The target is a barstar (barnase inhibitor) domain-containing protein from Eubacteriales, possibly just one domain of the full protein. The site is a mostly helical surface with adjoining loops, where charged side chains flank a hydrophobic patch.

Target sequence: MKIGREELEDLKEGLEKLTHFIRVMEGVKLPDFYRYFDAMKNNINIFFYAGCEDIEDFFPILERDWKASHTMFIGVQNYDLRREHPDIDPTVCLYFARLLADVGKYFERGNVEFAKEY

The binder is an antibody Fv, starting from: VH: QVQLVQSGAEVKKPGASVKVSCKAFGYTFRVDNIHWVRQAPGQGLEWVGWINPKNGDTRYAQKFQGRVTMTRDTSISTAYMELSRLRSDDTAVYYCARGESLPFITVLDYWGQGTMVTVSS VL: DIQMTQSPSSVSASVGDRVTIACQASQSIGSSLNWYQQRPGKAPQLLIMKASNLESGVPSRFSGSGSGTDFTLTINSLQPEDFATYYCQQSYGDPYTFGGGTKLEIK

Predicted complex (target, then binder):
Amino acid sequence: MKIGREELEDLKEGLEKLTHFIRVMEGVKLPDFYRYFDAMKNNINIFFYAGCEDIEDFFPILERDWKASHTMFIGVQNYDLRREHPDIDPTVCLYFARLLADVGKYFERGNVEFAKEY
Amino acid sequence: QVQLVQSGAEVKKPGASVKVSCKAFGYTFRVDNIHWVRQAPGQGLEWVGWINPKNGDTRYAQKFQGRVTMTRDTSISTAYMELSRLRSDDTAVYYCARGESLPFITVLDYWGQGTMVTVSS
Amino acid sequence: DIQMTQSPSSVSASVGDRVTIACQASQSIGSSLNWYQQRPGKAPQLLIMKASNLESGVPSRFSGSGSGTDFTLTINSLQPEDFATYYCQQSYGDPYTFGGGTKLEIK
């Protein structure tokens, strides 16, 4: 996937929805991985505010935070909505999975690196 | 940093219409619905409806169906509520609020300052 | 439509008191209930979301509890700035109805 300005804006919107979801579910008791999503969102805002144009030089900062949000013991993959909220409607879990996928698609396979299609 | 700024107070006669604006700052306007809530003097809060700024879809409370129209202009991050065929019992402060919506809950986390609409003969 | 019943409609209390405000839904709404504080002449402000989750910046003396139909807002050790009107709101589904409000007055 080629990442331009439009894709970076879509990524920011996905992060806004993702951080909002977690705030509503957890309030002030935010899980550790939340700070990486929040930092990614804020860094995109800074990129646009500063008038930066070099997305290729910028994007590794986002990739680092995305990787950090998936740390084995405290990462988002260990966040179990059913355990935290036992009465939760299963459709809420599916919605969260979709929010994660909408953000995560920009970090799949490193298609701006050495990705080879066959 | 999120802020909603509403248009100024209005005085109207019965039978007229009023249009209140709500300009959004500090977030991506198309992401969240804008809700309208009114409060008559000395009374509680009454939900009027919402607009989805992305596609213009609306939902109105039953008592306002046919008299209220909500619109938006995404180019200036502004939502509008128009109420027609005004009566004296429409006298209220009208608030806009950002509705951070999820499938299971909507949270009105930032509110405009309110717009007083007075309907009198 | 889901009816929200709030009680009491008003309460007088002193600084330092503990106050509890009740909110009851006409049907189960799970935890889809928010609390708002409104000071005289001001817009409402979000206080608690999803029954028990404090909004950022809200003092820890505020707490919410409940699920299903019965919900409470508790304020421990009242401060002068807490004298306001409090509203619950169900947001399980539109129309997003509010309770009638509870006015908290200084004694």

Every structure here is computed, and every effect on binding is judged from a prediction model's rating of the interface rather than measured. Numbering runs sequentially along each chain, not by an antibody scheme. Each trial is compared with the parent sequence, meaning the best design up to that point.

Trial 1 makes light-chain Asn53His in CDR-L2, and the predicted effect is strongly negative. The asparagine hydrogen bonds to the backbone of target Val24 and Met25 and rests against Gly27. With histidine, the complex cannot be placed reliably. A plausible reading is that the ring cannot reproduce the small amide's bonding geometry.

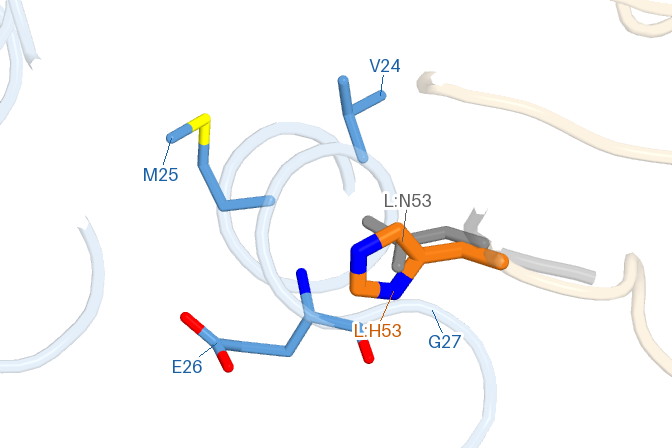
Light-chain Asn53His near target Val24, Met25 and Gly27, with the old side chain gray, the new one orange and target residues blue. Dashes in these pictures mark polar contacts in a single prediction; the description keeps to bonds found in a majority of the models.

Trial 2, heavy-chain Phe104Tyr in CDR-H3, has a strongly negative predicted effect. Phenylalanine lies against target Val24, Met25 and Val92, all nonpolar. The added hydroxyl may be hard to accommodate with the ring in that position, but there is no dependable model of the variant to check.

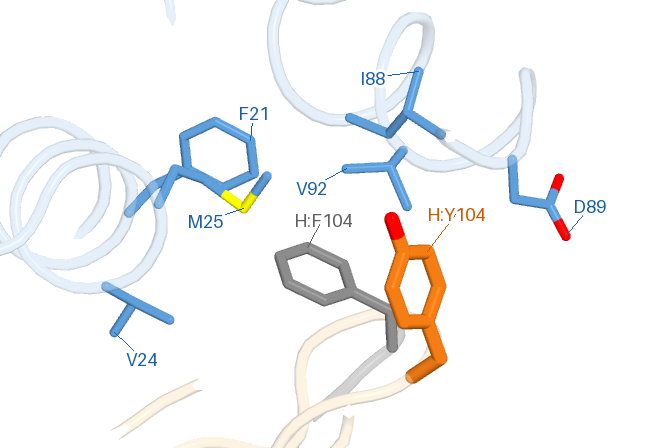
Heavy-chain Phe104Tyr beside target Val24, Met25 and Val92.

In trial 3, heavy-chain Glu100Ser in CDR-H3 is predicted to be about neutral. Glutamate touches and hydrogen bonds to target His20 and forms a salt bridge with Arg23, whereas serine makes no consistent contact. Perhaps those polar interactions only just repay the cost of stripping water from a carboxylate. The parent sequence stays unchanged.

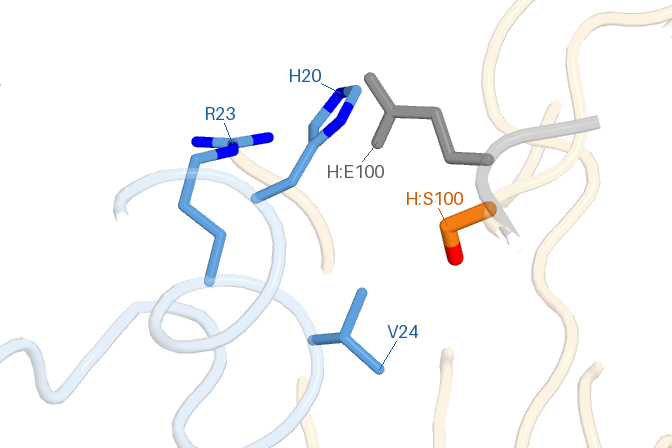
Heavy-chain Glu100Ser with target His20, Arg23 and Val24.

Trial 4 pairs heavy-chain Glu100Gln with light-chain Met49Leu, and the predicted effect is negative. Glutamine removes the charge facing target Arg23, while leucine puts a branched side chain where the framework methionine meets target Val24. The variant's docking is uncertain. Since serine is tolerated at heavy-chain 100, charge loss alone seems an unlikely cause, but neither mutation is isolated.

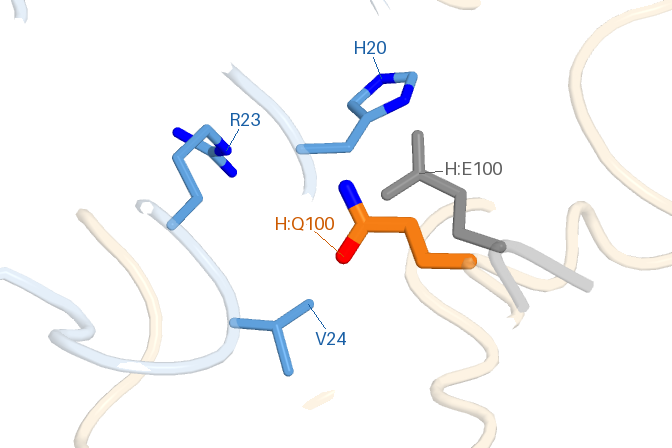
Heavy-chain Glu100Gln with target His20, Arg23 and Val24.

For trial 5, light-chain Asn53Thr, the predicted effect is strongly negative. No trustworthy arrangement of the complex emerges. Threonine can hydrogen bond, but it is shorter and branched, so it probably cannot reach the backbone of target Val24 and Met25 as asparagine does.

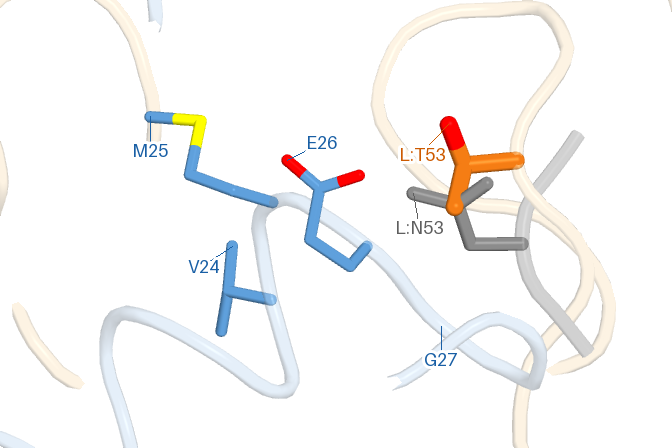
Light-chain Asn53Thr alongside target Val24 through Gly27.

Trial 6 combines heavy-chain Arg30Tyr and Asp109Glu, with a negative predicted effect. In the parent sequence, the CDR-H1 arginine forms a salt bridge with target Glu13, and the CDR-H3 aspartate only grazes target Arg23. Losing the ion pair is a reasonable suspect, although the mutations come together and the variant's placement is unreliable.

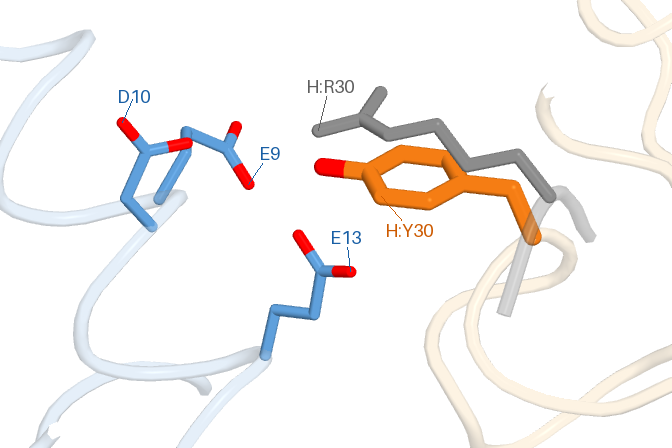
Heavy-chain Arg30Tyr near target Glu9, Asp10 and Glu13.

Heavy-chain Thr28Glu and Leu102Tyr make up trial 7, whose predicted effect is strongly negative. The CDR-H1 threonine contacts target Glu13 and hydrogen bonds to Glu16, so glutamate would bring negative charge to an acidic surface. The CDR-H3 leucine nestles among target His20, Phe21, Val24 and Tyr95, where tyrosine may be too bulky. Either could explain why the variant has no well-defined binding mode.

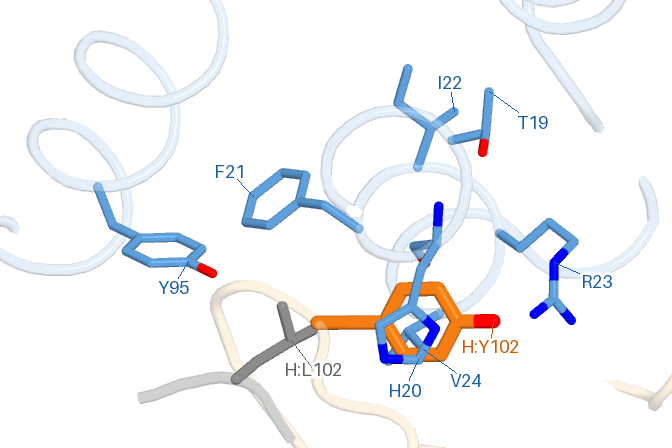
Heavy-chain Leu102Tyr, overlaid on the parent's pose, among target His20, Phe21, Val24 and Tyr95.

Trial 8 makes light-chain Lys50Trp in CDR-L2, and the predicted effect is positive. Lysine touches only target Met25. Tryptophan keeps that contact, reaches Ile88 and hydrogen bonds to His85, which suggests that this spot suits a broad ring carrying a hydrogen bond donor.

The surroundings adjust too. Light-chain Ser31 gains a hydrogen bond to target Asp87, and heavy-chain Phe104 trades target Met25 for Asp89. Heavy-chain Ile105 picks up target Phe21, while heavy-chain Leu102 lets go of target Phe21 and Val24. The tryptophan joins the parent sequence.

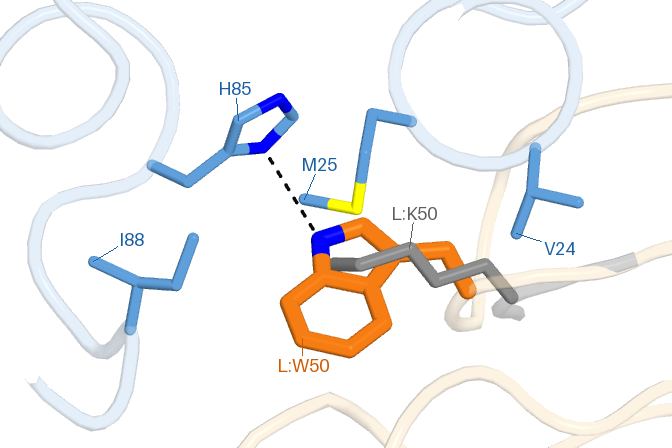
Light-chain Lys50Trp with target Met25, His85 and Ile88.

In trial 9, light-chain Met49Tyr gives a strongly negative predicted effect. The methionine now lies against target Arg23 and Val24, and a rigid aromatic ring may not fit where this flexible chain does. The variant's structure is too uncertain to confirm that.

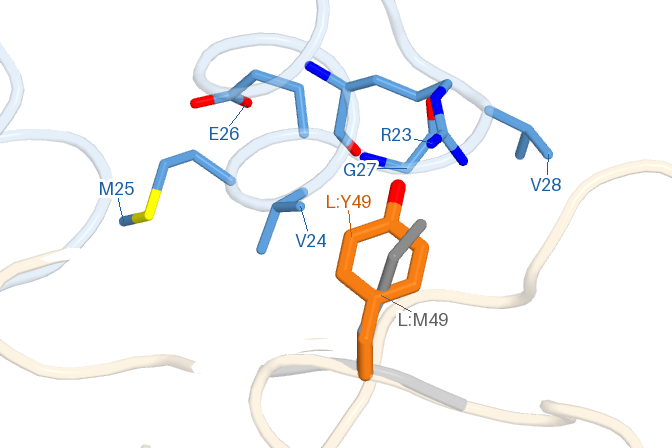
Light-chain Met49Tyr, overlaid on the parent's pose, near target Arg23 and Val24.

Trial 10 puts light-chain Asn53His into the updated parent sequence, and the predicted effect is again strongly negative. Asparagine still bonds to the backbone of target Val24 and Met25, and it touches Glu26 as well as Gly27. Histidine leaves the docking unresolved, so the nearby tryptophan apparently does not relax this requirement.

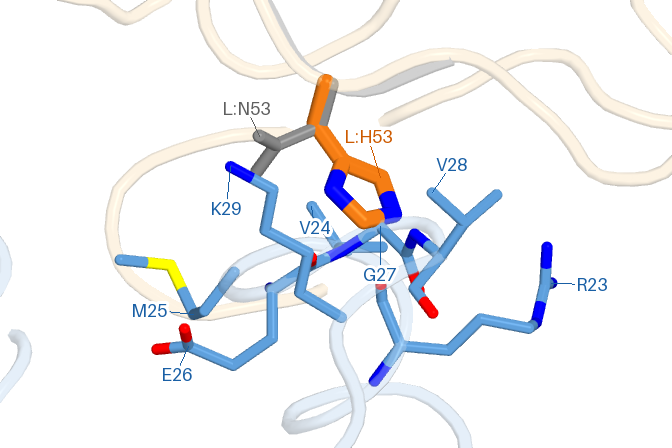
Light-chain Asn53His, overlaid on the parent's pose, beside target Val24 through Gly27.

Trial 11 combines heavy-chain Asp32Tyr and Glu100Ser, with a strongly positive predicted effect. The CDR-H1 aspartate has no lasting contact, but tyrosine settles against target His20. Meanwhile, serine gives up glutamate's hydrogen bond to that histidine and only brushes it. An aromatic partner may suit His20 better, with the small serine leaving room. Serine alone is neutral in trial 3, which points toward the tyrosine, but that is a different background and the mutations may cooperate. Both are carried forward.

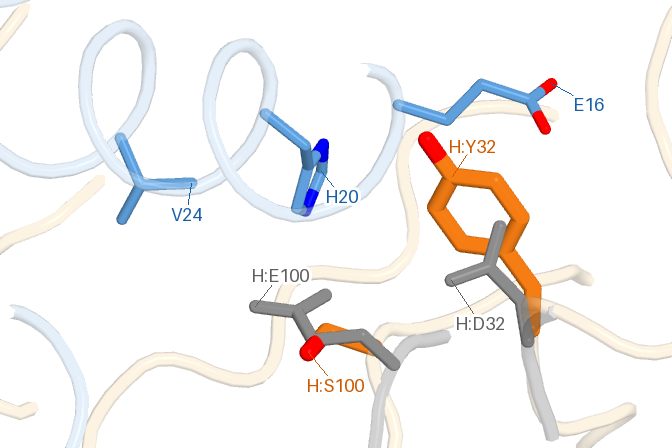
Heavy-chain Asp32Tyr and Glu100Ser around target Glu16, His20 and Val24.

For trial 12, heavy-chain Thr28Tyr plus Val31Asn, the predicted effect is strongly negative. Tyrosine loses threonine's hydrogen bond to target Glu16, bonding instead to Glu9 and lying against Lys12 and Glu13. Asparagine retains valine's contacts with target Glu13 and Lys17 and hydrogen bonds to Glu16 and the Glu13 backbone. Heavy-chain Ile105 also gains target Val92. These contacts do not explain the drop, a reminder that extra hydrogen bonds need not improve a design.

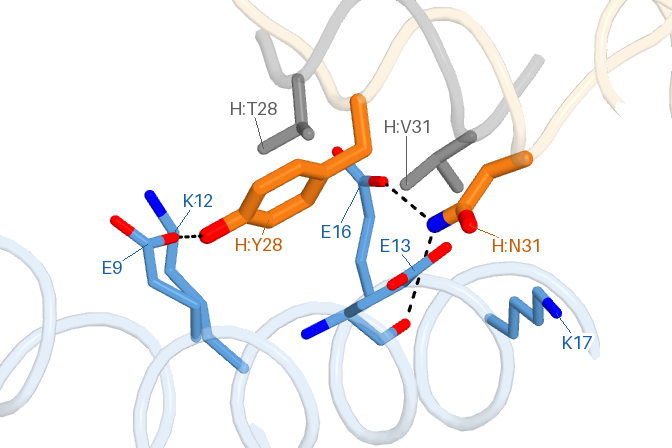
Heavy-chain Thr28Tyr and Val31Asn with target Glu9, Lys12, Glu13, Glu16 and Lys17.

Trial 13 revisits light-chain Asn53Thr, and its predicted effect remains strongly negative. This time the contacts can be read: threonine keeps the backbone hydrogen bond to target Met25 and the contact with Glu26, but loses the bond to Val24 and the contact with Gly27. Farther away, heavy-chain Thr28 and Phe104 lose touch with target Glu13 and Asp89, respectively, and heavy-chain Lys54 moves away from the like-charged target Lys17. A poor local fit may therefore shift the whole Fv.

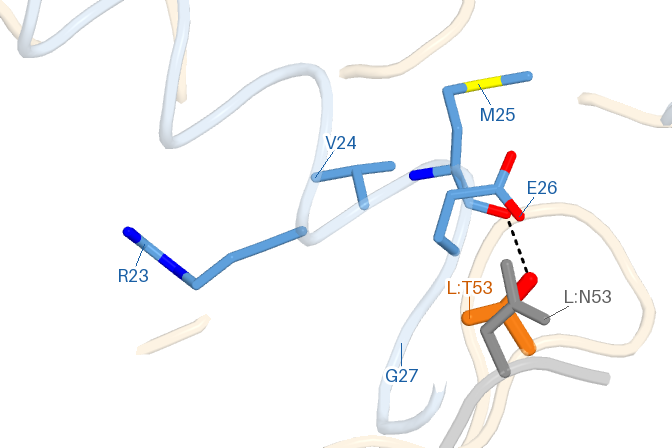
Light-chain Asn53Thr alongside target Arg23 through Gly27.

Trial 14, heavy-chain Phe104Arg, has a positive predicted effect. By now the phenylalanine sits against target Asp89, Thr91, Val92 and Tyr95, a more polar setting than in trial 2. Arginine gives up Thr91, stays against Val92 and Tyr95, and forms a salt bridge with Asp89. Nearby, the heavy-chain Pro103 backbone gains a hydrogen bond to target Tyr95, and heavy-chain Ile105 reaches target Val92. Arginine plausibly works by combining a flexible hydrocarbon stem with a positive tip, which tyrosine cannot offer. It enters the parent sequence.

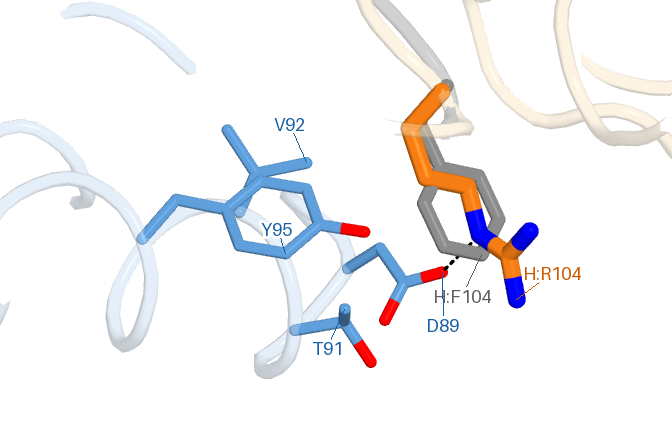
Heavy-chain Phe104Arg with target Asp89, Thr91, Val92 and Tyr95.

Trial 15 pairs heavy-chain Tyr32Asp with light-chain Asn53Gln, and the predicted effect is negative. Aspartate abandons the contact with target His20. Glutamine touches target Met25, Glu26 and Gly27 and bonds to the Met25 backbone, but misses the bond to Val24. Heavy-chain Val107 also loses target Val24. Both mutations remove plausible anchors, and their shares cannot be separated.

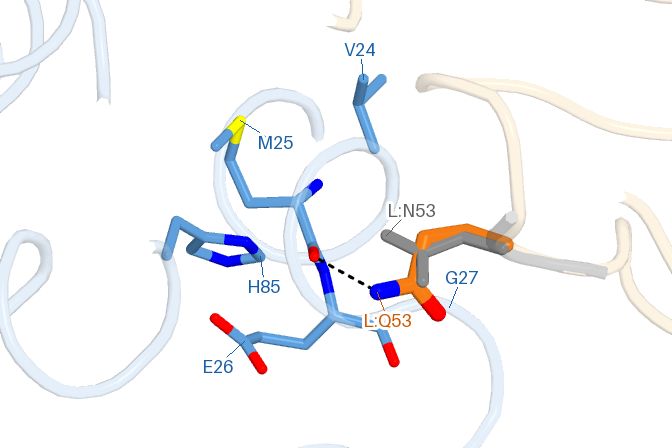
Light-chain Asn53Gln near target Val24 through Gly27 and His85.

With heavy-chain Asp109Ser in trial 16, the predicted effect is negative. Either side chain only skims target His20, and the one loss elsewhere is between light-chain Asn53 and target Glu26. Direct contacts explain little here, though the aspartate might help shape the base of CDR-H3.

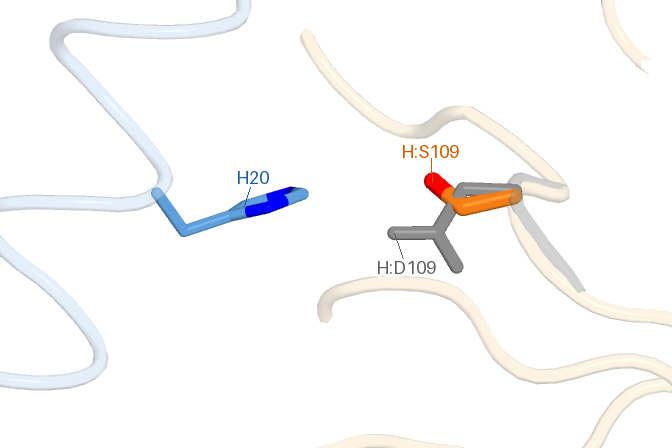
Heavy-chain Asp109Ser near target His20.

Trial 17 makes heavy-chain Arg30Lys, and the predicted effect is essentially neutral. Arginine forms salt bridges with target Asp10 and Glu13, while lysine keeps only the contact and salt bridge with Glu13. A positive charge beside Glu13 appears to be enough. The parent sequence retains arginine.

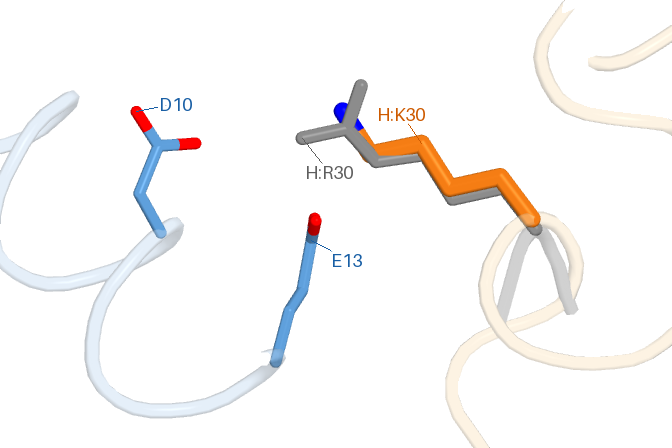
Heavy-chain Arg30Lys with target Asp10 and Glu13.

The best design overall is the one from trial 14, carrying light-chain Lys50Trp and heavy-chain Asp32Tyr, Glu100Ser and Phe104Arg. Relative to the start, the predicted effect is strongly positive, and the interface is modelled with confidence.

Final sequence: VH: QVQLVQSGAEVKKPGASVKVSCKAFGYTFRVYNIHWVRQAPGQGLEWVGWINPKNGDTRYAQKFQGRVTMTRDTSISTAYMELSRLRSDDTAVYYCARGSSLPRITVLDYWGQGTMVTVSS VL: DIQMTQSPSSVSASVGDRVTIACQASQSIGSSLNWYQQRPGKAPQLLIMWASNLESGVPSRFSGSGSGTDFTLTINSLQPEDFATYYCQQSYGDPYTFGGGTKLEIK

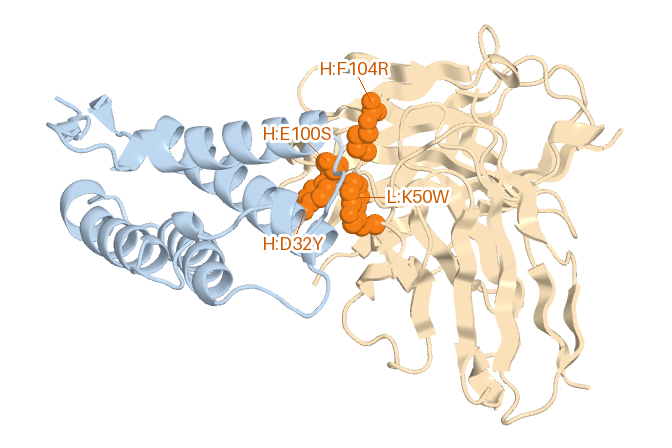
The whole final complex, with the target pale blue, the binder pale orange and the side chains that differ from the start as orange spheres.

For this target, the predictions most consistently favor asparagine at light-chain 53, bonding to the backbone of target Val24 and Met25. Beside it, they favor tryptophan at light-chain 50, spanning target Met25, His85 and Ile88, and a flexible methionine at light-chain 49 against target Val24. In CDR-H3, heavy-chain Leu102, Ile105 and Val107 provide nonpolar cover for target Phe21, Val24, Val92 and Tyr95, while arginine at heavy-chain 104 reaches target Asp89. Around target His20, the preferred combination is an aromatic ring at heavy-chain 32 with a small residue at 100. The target's acidic stretch from Asp10 to Glu16 is best matched by compact heavy-chain Thr28 and Val31, with either arginine or lysine at 30.

The predictions argue against histidine or threonine at light-chain 53, tyrosine at light-chain 49, serine at heavy-chain 109 and, at least in the starting background, tyrosine at heavy-chain 104. Glutamine at light-chain 53, loss of the charge at heavy-chain 30 and the replacements tried at heavy-chain 28, 31 and 102 also look best avoided, though that evidence comes only from paired mutations.